# Designing a minibinder for ribosomal protein S20

The target is 30S ribosomal protein S20 from Chlamydomonadales.

Target sequence: MAADEKAKKKMPSPVKRAELSEERRVYNKSHKSACATRVKKVIKAAEGMMAALPKSEEEVKSLEKLISEAYTEIDKAVSKGILHENTAARKKARCARWKRTVLMAAGLYKPAESSLDAARAAKLSKAATA

Starting binder: GLLEVQRLLDRLEDAIDEFNDAMDDLRDAEEQGLPREEYELNTEVMARRIRAGVEEILAIAPDEPGEEARAILEELEANQ

Predicted starting complex, target first:
Amino acid sequence: MAADEKAKKKMPSPVKRAELSEERRVYNKSHKSACATRVKKVIKAAEGMMAALPKSEEEVKSLEKLISEAYTEIDKAVSKGILHENTAARKKARCARWKRTVLMAAGLYKPAESSLDAARAAKLSKAATA
Amino acid sequence: GLLEVQRLLDRLEDAIDEFNDAMDDLRDAEEQGLPREEYELNTEVMARRIRAGVEEILAIAPDEPGEEARAILEELEANQ
């Protein structure tokens, strides 16, 4: 019975453990959904800018703010153990890729170091004049 | 065009997220002592969606975007 004092604090009854597990699941799902929402906002804003390309980097600041907010939410989820670091990196890369696509289409980004980005920029420029 | 390839890659990323969620649901079900069968089937469905998305990209962009899609599939299989 003495060990049960510690078990009550560390090992709740089966019913209590199931309740705590379900609360953790709901909490985790809520934070994953918040990350997805932030990423979707970035993508929607970037898609809108593809339709009306920014003329300067100043016009991209609203997209950058959305990206920062998405990164903050993603980092919180990693810190809480909700998202794996690899998943977080992919979500951040997705946001960054959309920003680069907008900038390349607008002629504001010079991708000298990546042959893939350079090829994408050339194709986007050709499509815009066609 | 290239924007369509970007959108396909974006949809592939959504499919990856759905697969990871399905894997988390399977893990949570195991922790709660729930039967695994429905959760295992769901992970298989989501994995098939990733493969289909990779194939779609490869069909229209076999060059560098296709290599990116293949890398995603290899990562999926390495995490199995």

All structures and binding changes here are computed predictions, not laboratory measurements.

## Trial 1

Problem: With the starting binder as the baseline, what do E13R and D25S in its first helix do?

Solution: They are predicted to weaken binding greatly. In the baseline, E13 rests against target R94 and D25 forms a salt bridge with target K29. The variant cannot be placed reliably, but removing acids and adding arginine probably suits these basic neighbors poorly.

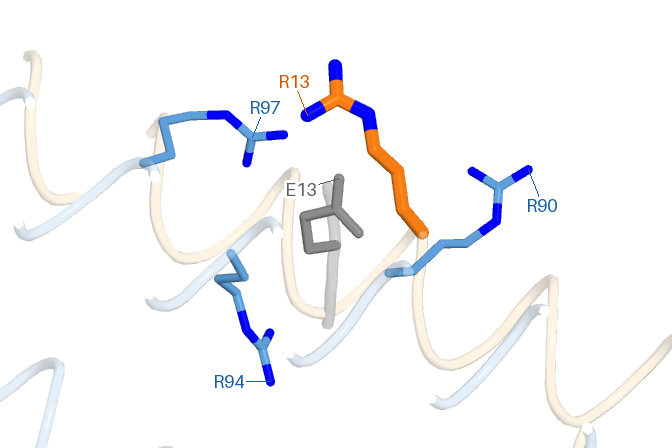
E13R near target R90, R94 and R97, with the old side chain gray, the new one orange and target residues blue. Only one of the repeated predictions is pictured each time, with dashes for its possible hydrogen bonds; only those that persist from model to model count as bonds in the text.

## Trial 2

Problem: How does the binder fare with D17G in helix 1 and E68K in helix 3?

Solution: Predicted affinity decreases. The original acids pair with target K91 and R97, respectively. The new binding arrangement is uncertain, though glycine cannot form a salt bridge and lysine might be repelled by arginine.

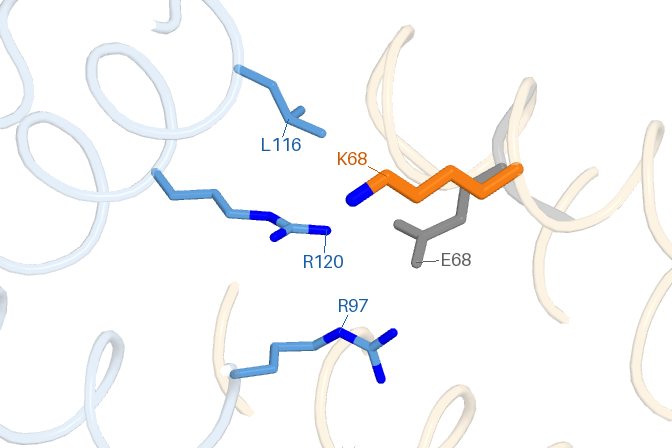
E68K overlaid on the earlier pose, with target R97, L116 and R120.

## Trial 3

Problem: What follows from R7N and E13K, both in helix 1?

Solution: Computed binding goes down. R7 only grazes target E47 and W98, and N7 finds no lasting partner. The binder docks differently, with residue 13 meeting target P14 instead of R94, perhaps because lysine is unwelcome beside arginine.

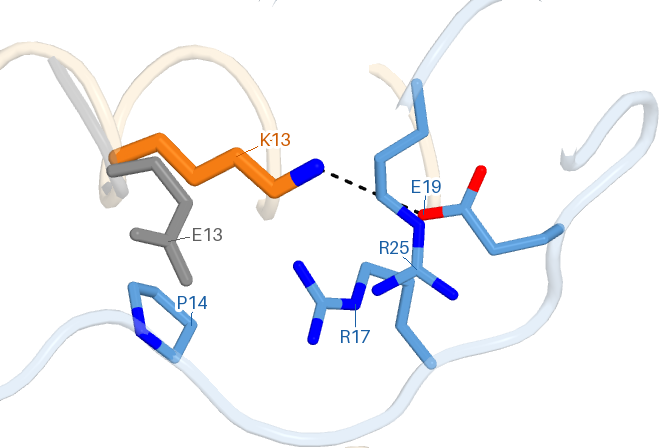
E13K with target P14, R17, E19 and R25, the old binder overlaid on the new pose.

## Trial 4

Problem: What happens when helix 1 carries L2I and D21Y?

Solution: The pair is predicted to destabilize the complex. L2 touches target L124, while I2 also reaches R120 and K123. Y21 lies against target K32 but cannot keep the aspartate's salt bridge, a loss that may outweigh the added packing.

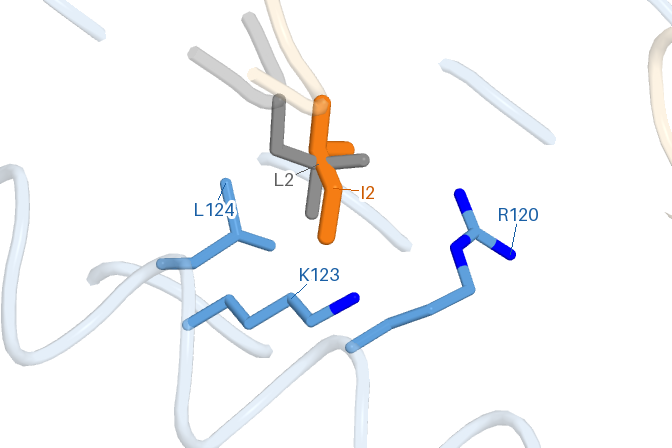
L2I beside target R120, K123 and L124.

## Trial 5

Problem: How do E13G and D17W, a helical turn apart, affect binding?

Solution: Predicted affinity decreases sharply, and no dependable pose emerges. The substitutions remove acids that meet target R94 and K91, respectively. Glycine may also loosen the helix, and tryptophan offers bulk without a complementary charge.

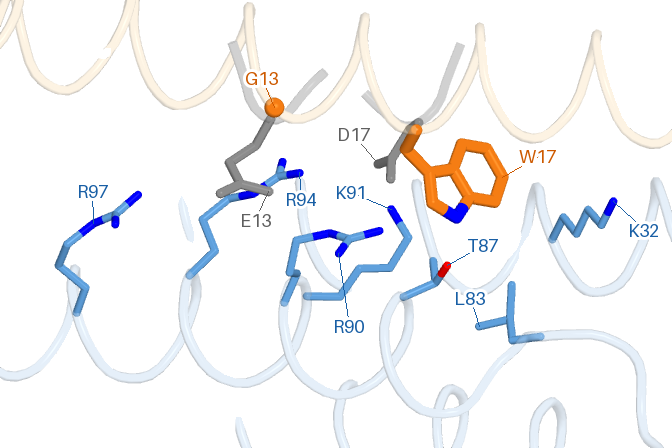
E13G and D17W with target residues including R90, K91 and R94.

## Trial 6

Problem: What is the effect of Q6M and D28A in helix 1?

Solution: They are predicted to strengthen binding, and the variant becomes the baseline. M6 keeps glutamine's contacts with target R97 and W98, where a flexible nonpolar chain plausibly fits better. A28 still touches target R25, which gains a salt bridge to binder D25, while binder Q32 now meets target S21. Neither substitution can be credited alone.

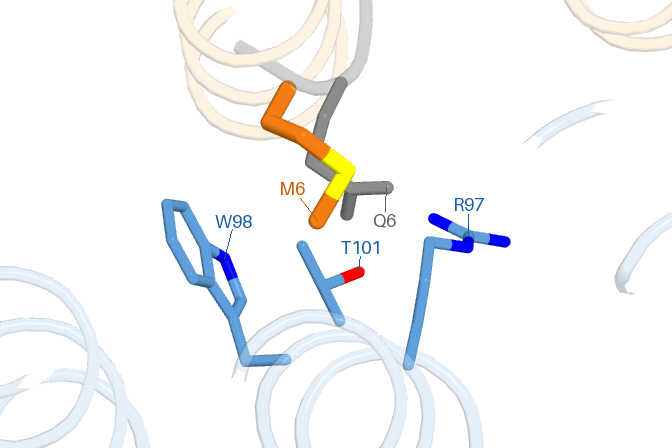
Q6M beside target R97, W98 and T101.

## Trial 7

Problem: What comes of D10S and E13I in the middle of helix 1?

Solution: Computed binding goes down steeply. D10 forms a salt bridge with target R94 and a hydrogen bond with W98, whereas S10 retains only a contact with I43. I13 still touches target R94 but cannot bridge to R90. Binder D14 also loses R94, and a new bridge from E68 to that arginine apparently cannot compensate.

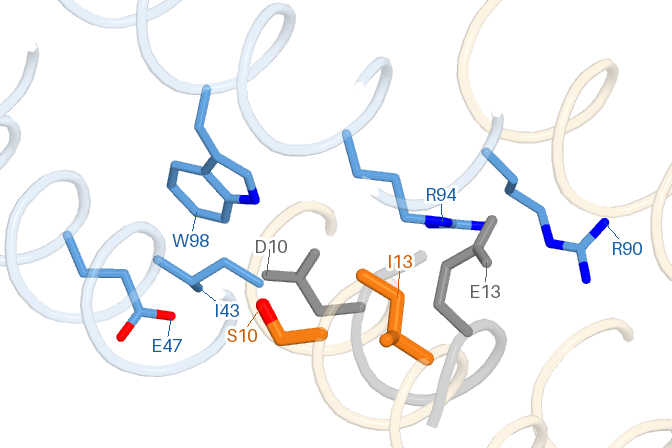
D10S and E13I with target I43, E47, R90, R94 and W98.

## Trial 8

Problem: Do F19Y in helix 1 and E74A in helix 3 alter binding?

Solution: Predicted affinity increases, so both enter the baseline. Neither position consistently touches the target, before or after. Binder D17 gains a salt bridge with target R90, suggesting an indirect effect, but the contacts do not reveal its cause.

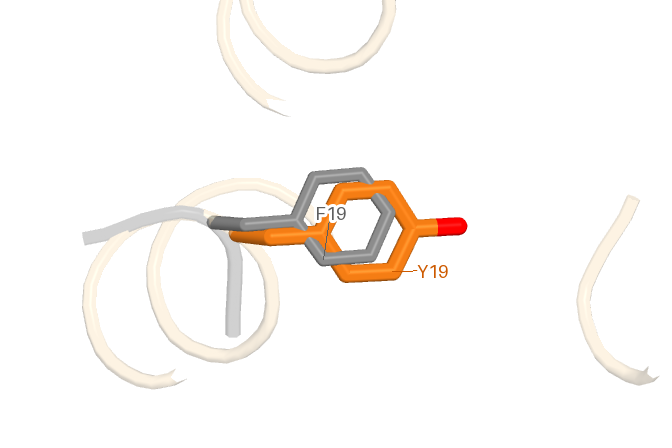
F19Y, with no target residue close enough to draw.

## Trial 9

Problem: How does helix 1 respond to L2F and D25P?

Solution: The pair is computed to be highly unfavorable. L2 only brushes target T101, while F2 settles against T101, R120 and L124. P25, however, loses the bridges to target R25 and K29, and nearby A28 and E31 lose target contacts too. Proline probably distorts the helix as well as removing a charge.

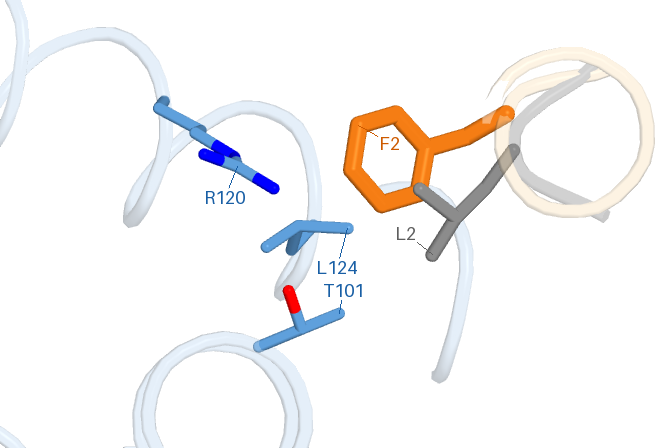
L2F with target T101, R120 and L124, the old binder overlaid on the new pose.

## Trial 10

Problem: What do A28T and Q32M do near the end of helix 1?

Solution: They are predicted to weaken binding. T28 keeps target R25 and adds S21. M32 still touches target A18 and E22 but lacks glutamine's hydrogen bonds to S21 and E22, suggesting that this patch prefers a polar partner.

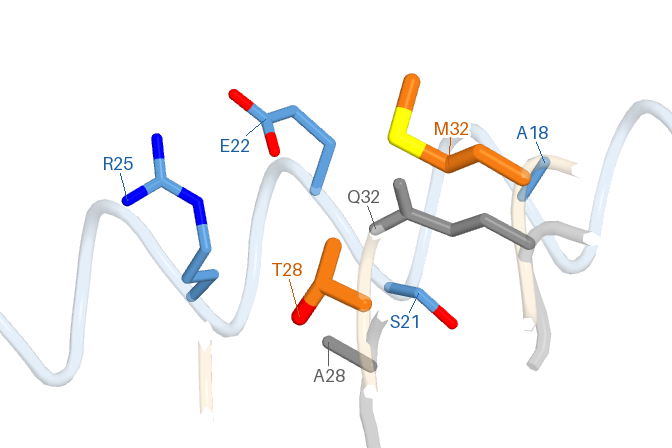
A28T and Q32M with target A18, S21, E22 and R25.

## Trial 11

Problem: What results from M6E in helix 1 and G33E in the following loop?

Solution: Computed binding goes down. E6 trades methionine's packing against target R97, W98 and T101 for bridges to R97 and R120 and a hydrogen bond to T101. Residue 33 stays off the target. Binder E64 gains a bridge to target K123, but D17 and E68 lose theirs to R90 and R97. Extra acids may merely reshuffle pairings while sacrificing useful packing.

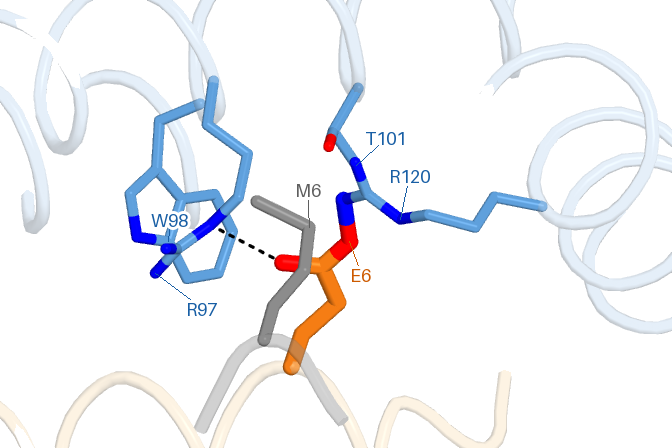
M6E with target R97, W98, T101 and R120.

## Trial 12

Problem: What about the adjacent helix 1 substitutions A15G and I16K?

Solution: Predicted affinity is essentially unchanged, and the baseline stays. Neither A15 nor G15 engages the target, and K16 gives up only isoleucine's faint contact with target R90. Binder D17 loses its bridge to R90, so that pairing appears dispensable here.

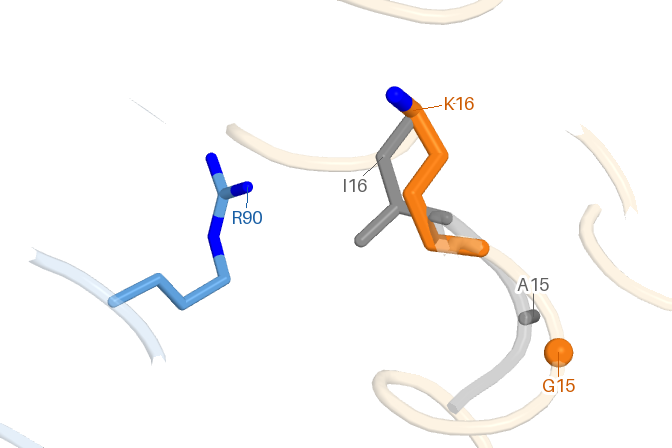
A15G and I16K near target R90.

## Trial 13

Problem: How do I57V in helix 2 and E68A in helix 3 fare?

Solution: They are predicted to stabilize the complex and are carried forward. Residue 57 makes no lasting target contact in either form. A68 gives up the bridge to target R97, which now pairs with binder E64 and rests against L9. Binder E75 also gains a hydrogen bond to target T87. Alanine may let R97 settle better, though I57V could contribute.

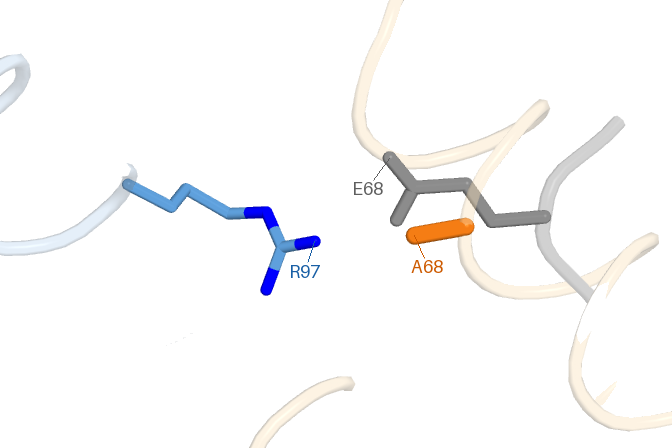
E68A near target R97.

## Trial 14

Problem: What happens with E13K in helix 1 and I72R in helix 3?

Solution: Predicted affinity decreases greatly. In the baseline, E13 bridges to target R90 and R97, and I72 lies against R90. The binder adopts another pose in which neither new residue holds the target, consistent with repulsion between like charges.

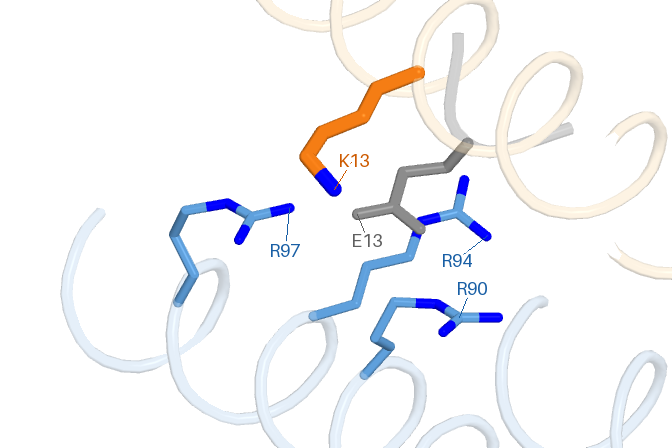
E13K with target R90, R94 and R97.

## Trial 15

Problem: What is the effect of L9D and E13D in helix 1?

Solution: Together they are computed to be strongly unfavorable. D9 replaces leucine's packing on target R97 with a salt bridge. The shorter D13 keeps target R90 but bridges to R94 instead of R97, and binder E64 loses target R97 and R100. Reach and packing seem to matter alongside charge.

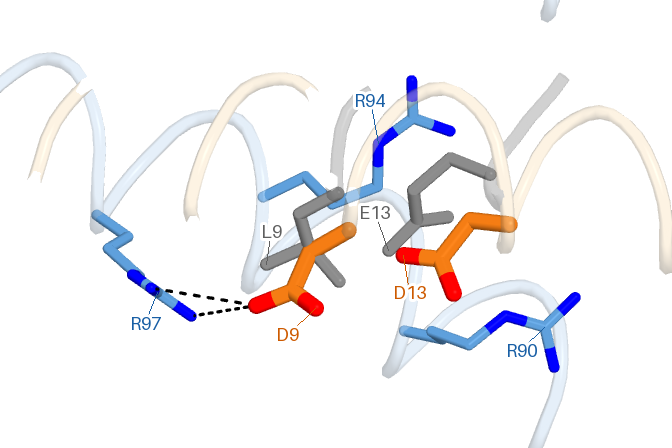
L9D and E13D with target R90, R94 and R97.

## Trial 16

Problem: How do D10G in helix 1 and E75Y in helix 3 affect the complex?

Solution: They are predicted to destabilize it severely. G10 keeps only a backbone hydrogen bond to target R94, losing the side-chain interactions with R94 and W98. Y75 loses glutamate's links to target T87 and R90. The pose shifts and binder E64's bridges break, suggesting that one or both acids help position the binder.

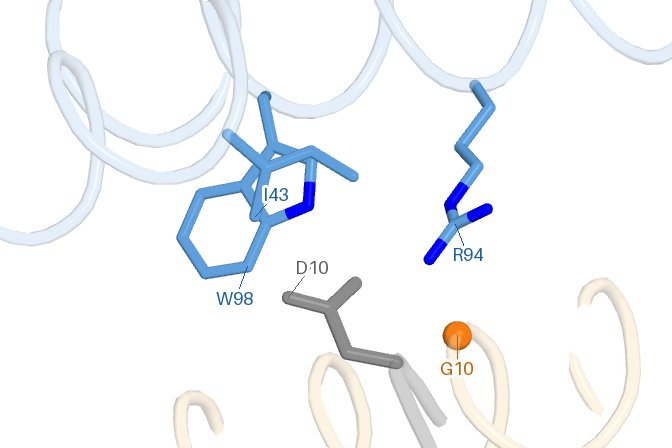
D10G with target I43, R94 and W98.

## Trial 17

Problem: What follows from L3V and D25E in helix 1?

Solution: Computed binding goes down. L3 nestles against target M50 and W98, whereas the shorter V3 only skims M50. E25 keeps its charge yet loses the bridges to target R25 and K29. Side-chain length may matter at both positions.

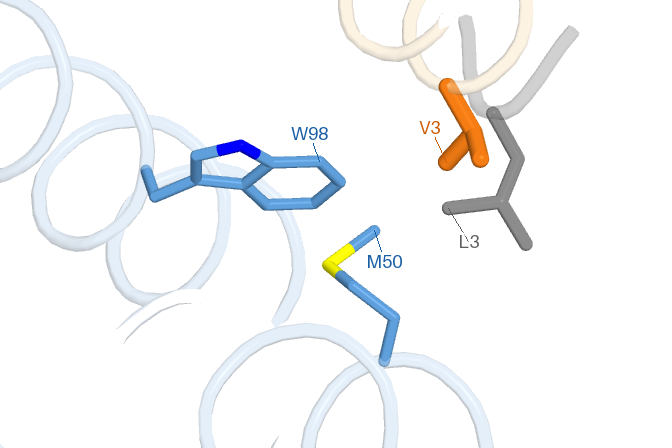
L3V beside target M50 and W98.

## What the target wants

The best design comes from trial 13 and carries Q6M, F19Y, D28A, I57V, E68A and E74A. Its predicted binding is far stronger than the starting binder's, with a confidently modelled interface.

Final sequence: GLLEVMRLLDRLEDAIDEYNDAMDDLRAAEEQGLPREEYELNTEVMARRIRAGVEEVLAIAPDEPGEAARAILAELEANQ

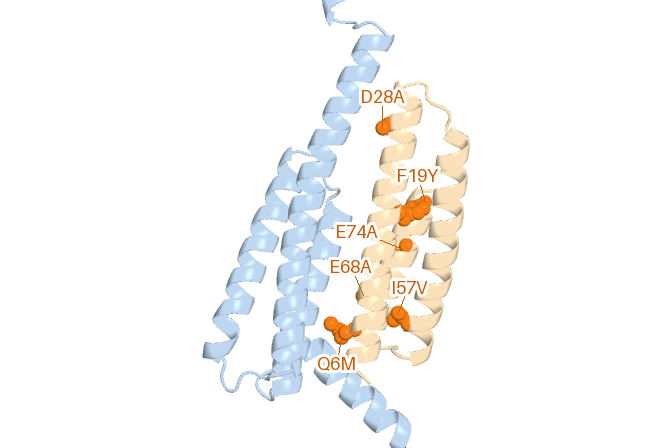
The final complex, with the target pale blue, the binder pale orange and the substituted side chains as orange spheres.

The predictions favor an acidic face on helix 1, matched to the target's basic side chains. Binder D10 and D14 meet R94, E13 meets R90 and R97, and D17 meets R90 and K91. Farther along, binder D21 and D24 pair with K32, and D25 with R25 and K29. From helix 3, E64 engages target R97 and R100, and E75 engages T87 and R90.

They also favor nonpolar side chains at binder positions 3, 6 and 9, covering target M50, W98, T101 and R97. Alanine suits positions 28 and 68, while Q32 supplies hydrogen bonds to target S21 and E22.

Because substitutions come in pairs, individual preferences remain inferences. The predictions argue against positive charges near target R90, R94 and R97, glycine or proline in place of interface acids, and extra acids at the expense of packing. Even conservative swaps deserve caution: every variant that replaces E13 or D25 has lower predicted affinity, including those that keep the charge.